A protein surface that mixes charged and oily side chains poses an awkward chemical problem: a binder must cover the nonpolar groups without cutting off the charged ones from water or a polar partner. The target here, a DUF4325 domain-containing protein from Methanosarcinales, offered such a mixture, and the binder was a nanobody. All structures and outcomes were computed rather than measured, so every verdict on binding is a forecast drawn from a model of the interface.

Target sequence: MNTLNEKVIRAIRIADHVFRHLAFRESADDLFSYISSLEESDVIIDFSGVESITRSFAHQYLKNKDMSKKRIIERNIPSNVIQMFELVKKQKSERVRIDAEPIEVVDVVCSF

Starting nanobody: EVQLVESGGGLVQAGGSLRLSCVASGIISSSSTMAWYRQPPGNERDWVATIAGGYTHYADSVKGRFTVSRDNAKNTLYLQMNSLEPEDTATYYCWDLRRGIWGQGTLVTVSS

Residues are numbered sequentially along each chain, not by an antibody scheme. The starting nanobody could not be placed reliably on the target, and it served as the first best design so far.

The first candidate, S32N/L97N, ranked lower than the start. It put asparagines into the binding loops CDR1 and CDR3, the second in place of a hydrophobic leucine. Neither design had a dependable position on the target, so no contacts could explain the difference.

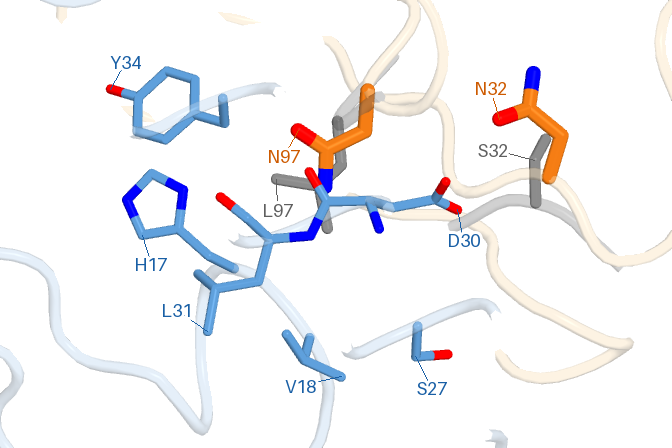
L97N and S32N near target H17, V18, D30 and Y34, with old side chains in gray, new ones in orange and target residues in blue. These views use one predicted model apiece and draw its polar contacts as dashes; some don't hold up in repeat predictions, and the text doesn't count them.

H57K/L97F/R98K was disfavored by the calculation. It added a positive charge to CDR2, while CDR3 gained an aromatic ring and swapped one basic residue for another. The binding mode stayed uncertain, leaving the cause unknown.

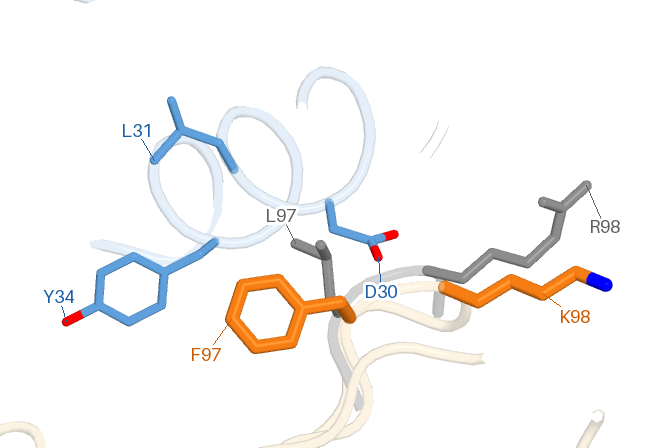
L97F and R98K beside target D30, L31 and Y34, with the old binder laid onto the new pose.

G53D/R98T was predicted to diminish binding. Adding an acid to CDR2 and removing a base from CDR3 made the nanobody more negative, which might suit an acidic surface poorly, but there was again no trustworthy complex to inspect.

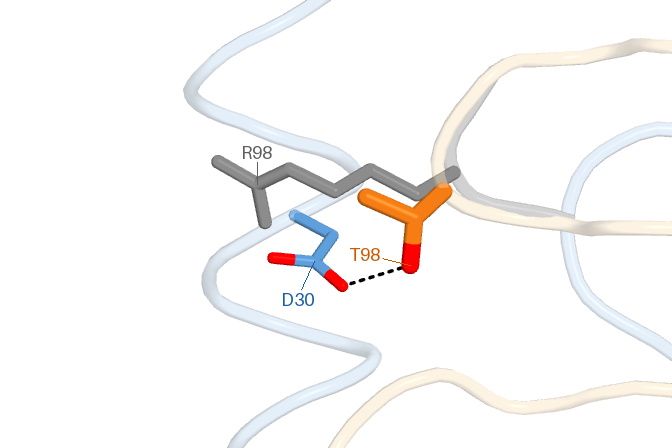
R98T beside target D30, with the old binder superimposed on the new pose.

S31I/S32R ranked higher and became the best design so far. With these CDR1 replacements, the model settled on a binding mode. The new R32 formed a salt bridge with target D30, lay against it, and hydrogen-bonded to the backbone of target E26, whereas I31 made no consistent contact. Arginine's long, positive side chain suits an acidic patch and was the likelier contributor, although the two replacements were never separated.

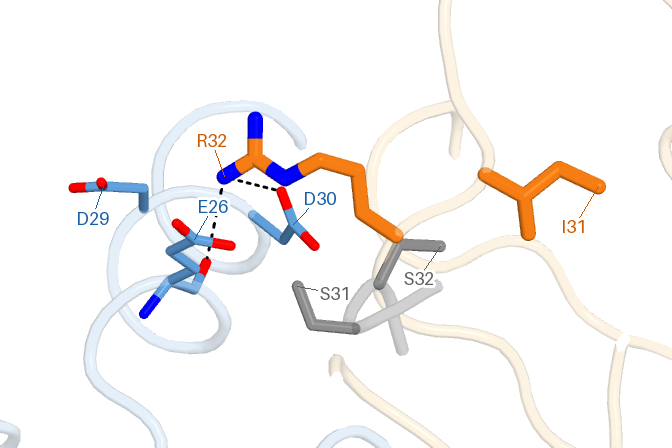
S32R and S31I near target E26, D29 and D30.

The calculation strongly disfavored L97E/G100E. In CDR3, L97 had nestled among target H17, V18, D30, L31 and Y34, and G100 had grazed Y34. With two glutamates there, the placement became unreliable. A carboxylate is costly to bury among nonpolar groups and would be repelled by target D30, a plausible reason for the loss.

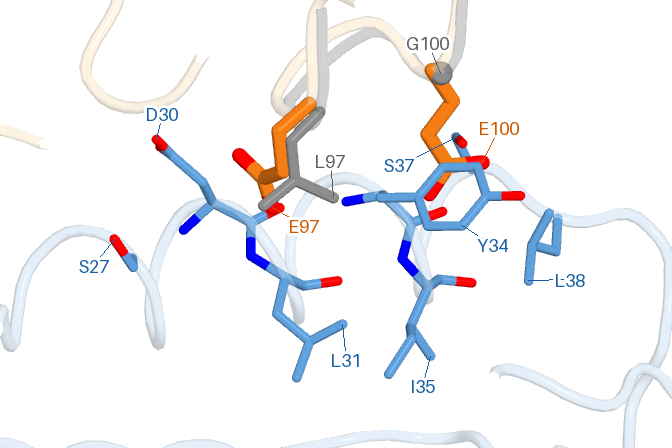
L97E and G100E near target D30, L31 and Y34, with the variant laid onto the earlier design's pose.

G53N/G100D ranked far lower. The two glycines had only brushed the target, G53 at F24 and G100 at Y34, yet the candidate had no credible binding mode. Glycine takes little room and permits unusual backbone angles, so loop shape may have mattered more than those light contacts.

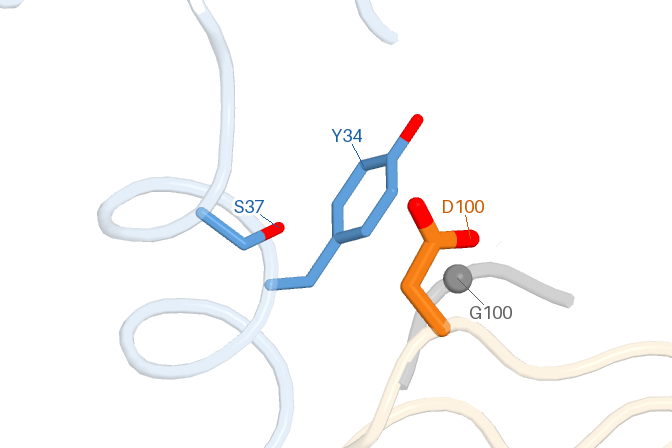
G100D beside target Y34 and S37.

T33H/L97V/R98K was predicted to boost binding greatly and was carried forward. In CDR1, T33 had hydrogen-bonded to target S27 and D30. H33 kept the bond to S27 and a backbone bond to D30, and its ring also rested against target V18 and S27. The smaller V97 retained only V18 and D30 of leucine's packing partners, but its backbone bonded to target H17. Where R98 had simply leaned on target D30, K98 also reached S33 and made a backbone-to-backbone hydrogen bond with Y34.

Elsewhere, framework W47 met target F19, while binder T50 left F19, W95 left target Y34, and R32 lost its bond to the E26 backbone. The interface had been rearranged, and a closer fit around target V18 may have outweighed the losses.

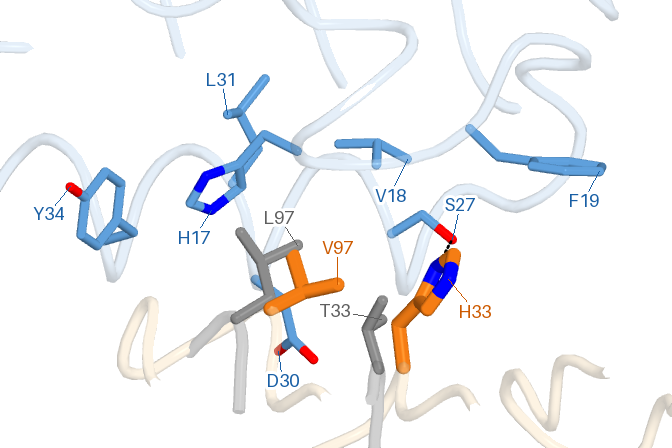
L97V and T33H among target H17, V18, S27, D30, L31 and Y34.

H33T/V97L ranked far below the new best design so far. It undid two of those replacements while keeping K98. T33 still bonded to target S27 and D30 but lacked the ring's packing, and L97 reached target L31 but lost the backbone bond to H17. New contacts from binder Y37 to the target D16 backbone and from T50 to F19 did not compensate. Lysine alone therefore seemed insufficient: H33, V97 or their combination mattered.

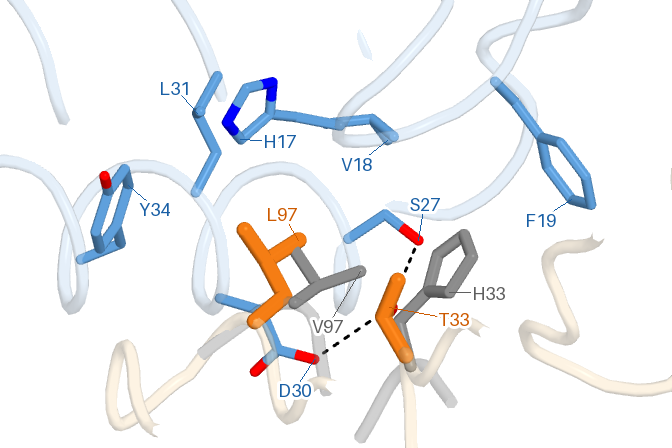
V97L and H33T among target H17, V18, S27, D30, L31 and Y34.

Y55W/K98Y was heavily disfavored by the calculation, and the nanobody shifted on the target. Y98 lay against target I12, D30, L31 and Y34 and formed hydrogen bonds with R13, D30 and L31. However, W55 in CDR2 gave up tyrosine's contact with target F24 and scarcely reached E26, while H33 lost its hold on target S27 and R32 slipped off E26. A well-connected new side chain had apparently come at the expense of the surrounding fit.

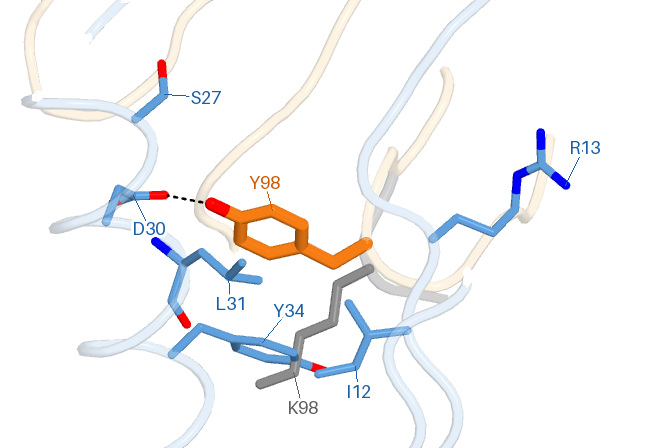
K98Y near target I12, R13, D30, L31 and Y34, with the old binder laid onto the new pose.

Y55R/R99Y/G100Q was predicted to diminish binding sharply. It replaced the ring lying on target F24, an arginine at the edge of target Y34, and a glycine skimming H17 and Y34. The model could no longer position the nanobody with confidence. Crowding at position 100 was one possible cause among several.

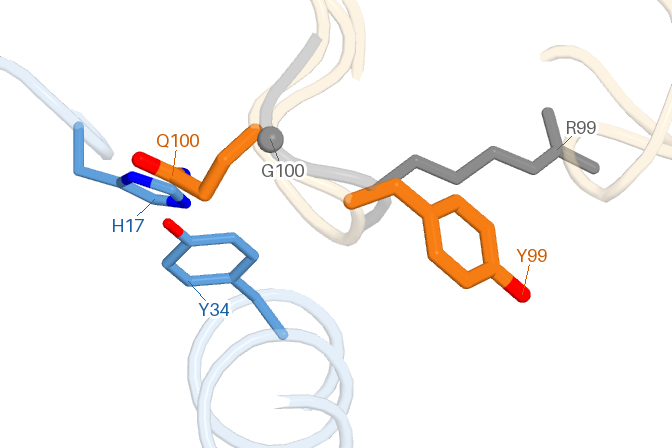
G100Q and R99Y near target H17 and Y34, with the variant overlaid on the earlier design's pose.

W95A/R99K also ranked far lower. In CDR3, W95 had rested on target H17 and donated a hydrogen bond to its backbone, and alanine's side chain can reproduce neither role. Since R99K conserved the charge at a marginal contact, losing the tryptophan was the more likely reason that no convincing complex remained.

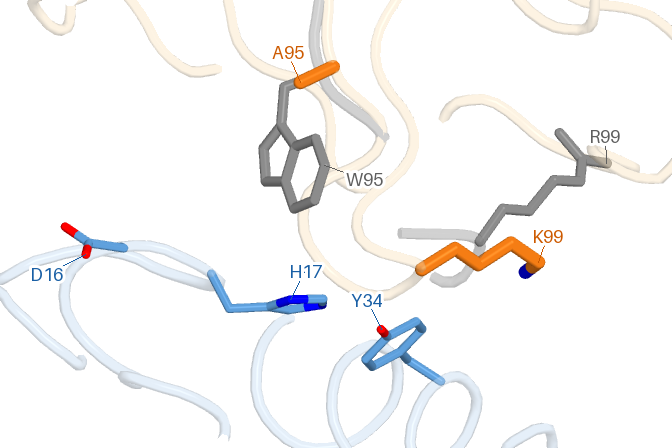
W95A and R99K near target D16, H17 and Y34, with the variant laid onto the earlier design's pose.

For Y55W/R99L/G100N, the calculation was strongly unfavorable. A larger ring took the place of the one against target F24, CDR3 lost a positive charge, and the glycine near target Y34 acquired a side chain. The binding mode became uncertain, and the effects could not be disentangled.

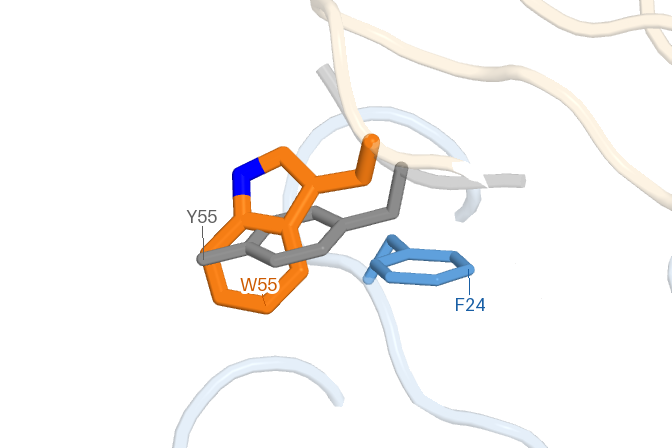
Y55W beside target F24.

A52D/V97S/G100R was predicted to diminish binding by a wide margin, with no dependable placement. A52 in CDR2 had sat against target F24, and V97 against V18 and D30. Making these side chains charged or polar probably spoiled their nonpolar contacts, although arginine at the former glycine could also have been responsible.

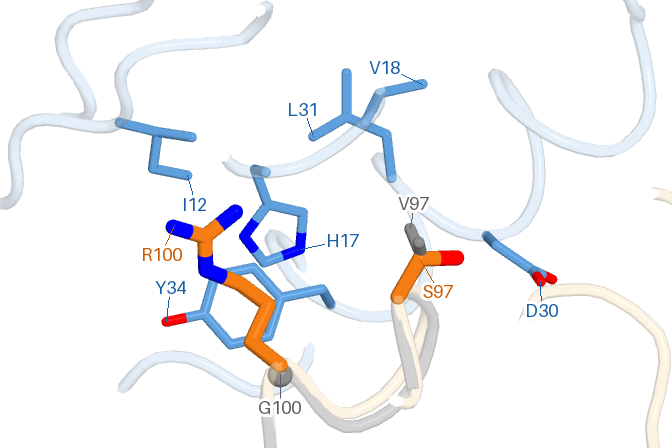
V97S and G100R near target H17, V18, D30 and Y34, with the variant overlaid on the earlier design's pose.

Y55N/H57Q was favored by the calculation and became the best design so far. N55 maintained tyrosine's contact with target F24, and Q57 settled against that ring where histidine had hardly reached it, although R32 no longer lay on target E26. Amides can rest against an aromatic ring while keeping their polar edges in water, which may explain why the pair fitted.

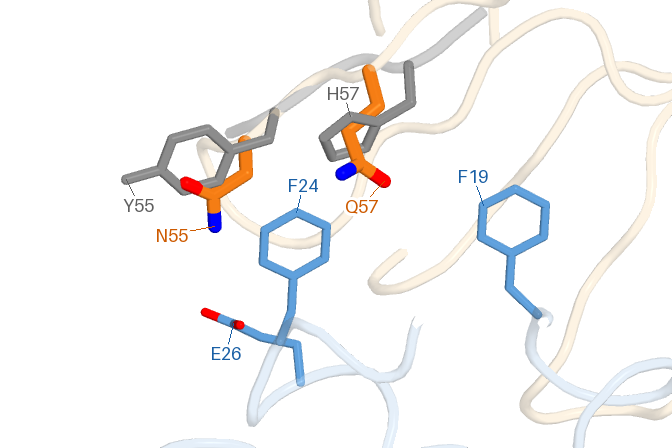
H57Q and Y55N near target F19, F24 and E26.

N55Y/V97L/G100A ranked lower. Y55 still met target F24. L97 kept the backbone bond to target H17 and extended its packing to H17, S27 and L31, while A100 pressed on target Y34. These contacts did not explain the decline, a reminder that touching more of the target need not improve a design.

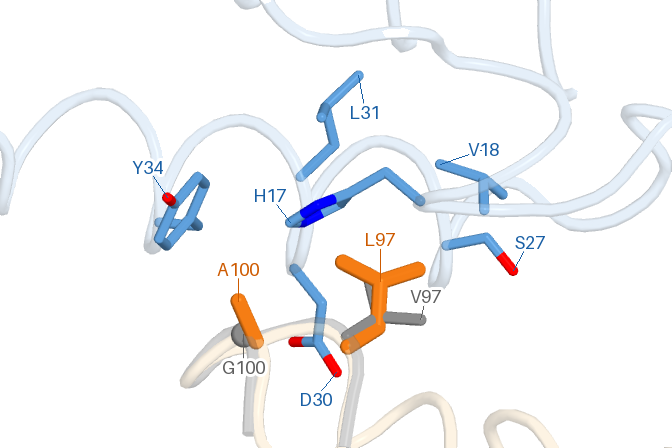
V97L and G100A among target H17, V18, S27, D30, L31 and Y34.

R32I/R99S was predicted to diminish binding severely, and the nanobody lost its defined placement. By this stage R32 had been forming a salt bridge with target D29 while lying against D30, and isoleucine offered no such charge. R99 had only skirted target Y34, so R32 seemed the greater loss, though both replacements removed positive charge.

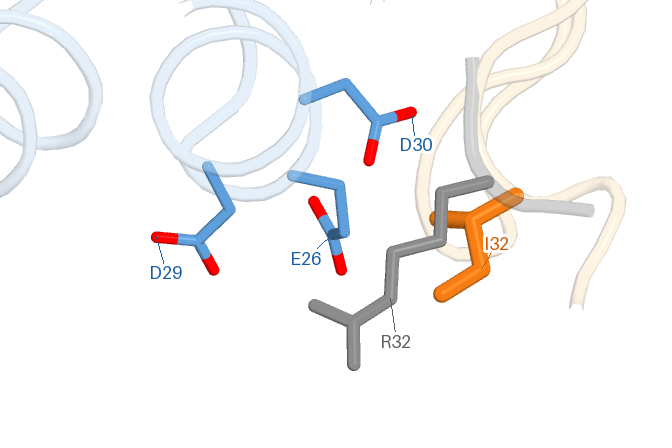
R32I near target E26, D29 and D30, with the variant laid onto the earlier design's pose.

G53D/W95S ranked far lower and yielded no reliable complex. Serine was too small to reproduce tryptophan's packing and hydrogen bond at target H17, and the aspartate replaced a glycine lying just beside acidic target E26. Either the lost ring or charge repulsion could account for the result.

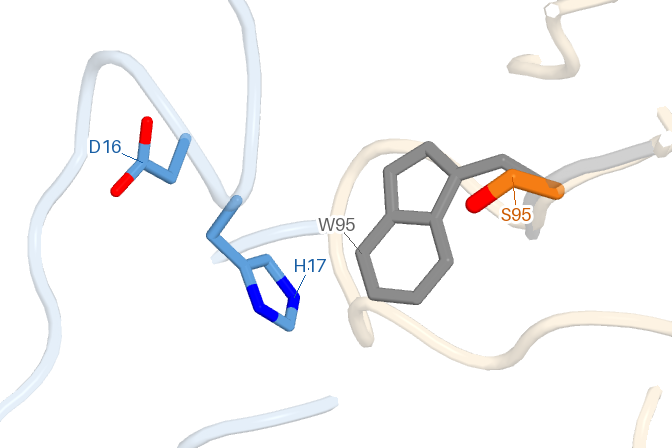
W95S near target D16 and H17, with the variant overlaid on the earlier design's pose.

The best design overall carried S31I/S32R/T33H/Y55N/H57Q/L97V/R98K. It ranked far higher than the start, and its interface was predicted with confidence.

Final nanobody: EVQLVESGGGLVQAGGSLRLSCVASGIISSIRHMAWYRQPPGNERDWVATIAGGNTQYADSVKGRFTVSRDNAKNTLYLQMNSLEPEDTATYYCWDVKRGIWGQGTLVTVSS

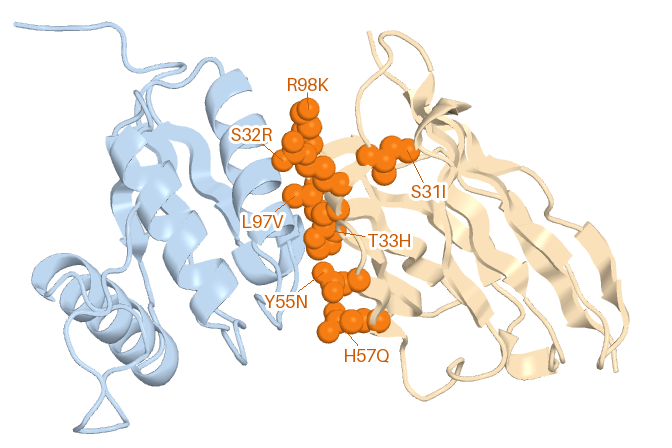
The whole final complex, with the target in pale blue, the binder in pale orange and side chains that differ from the start as orange spheres.

Against this target, the predictions favor positive side chains along the acidic helix: arginine at binder position 32 to pair with target D29, and lysine at 98 against target D30 and S33. Between them, they favor histidine at 33, which packs and hydrogen-bonds at target S27, together with a compact valine at 97 against target V18 and D30. Tryptophans at 95 and 47 cover target H17 and F19, respectively, and target F24 is best surrounded by alanine at 52 and amides at 55 and 57.

The predictions argue against adding acids to the binding loops, shrinking W95, giving up the arginines at 32 and 99, placing bulky rings at 55 and 98, or replacing G53 and G100. Because every replacement came with others, these preferences are inferences from combinations rather than proof about single positions.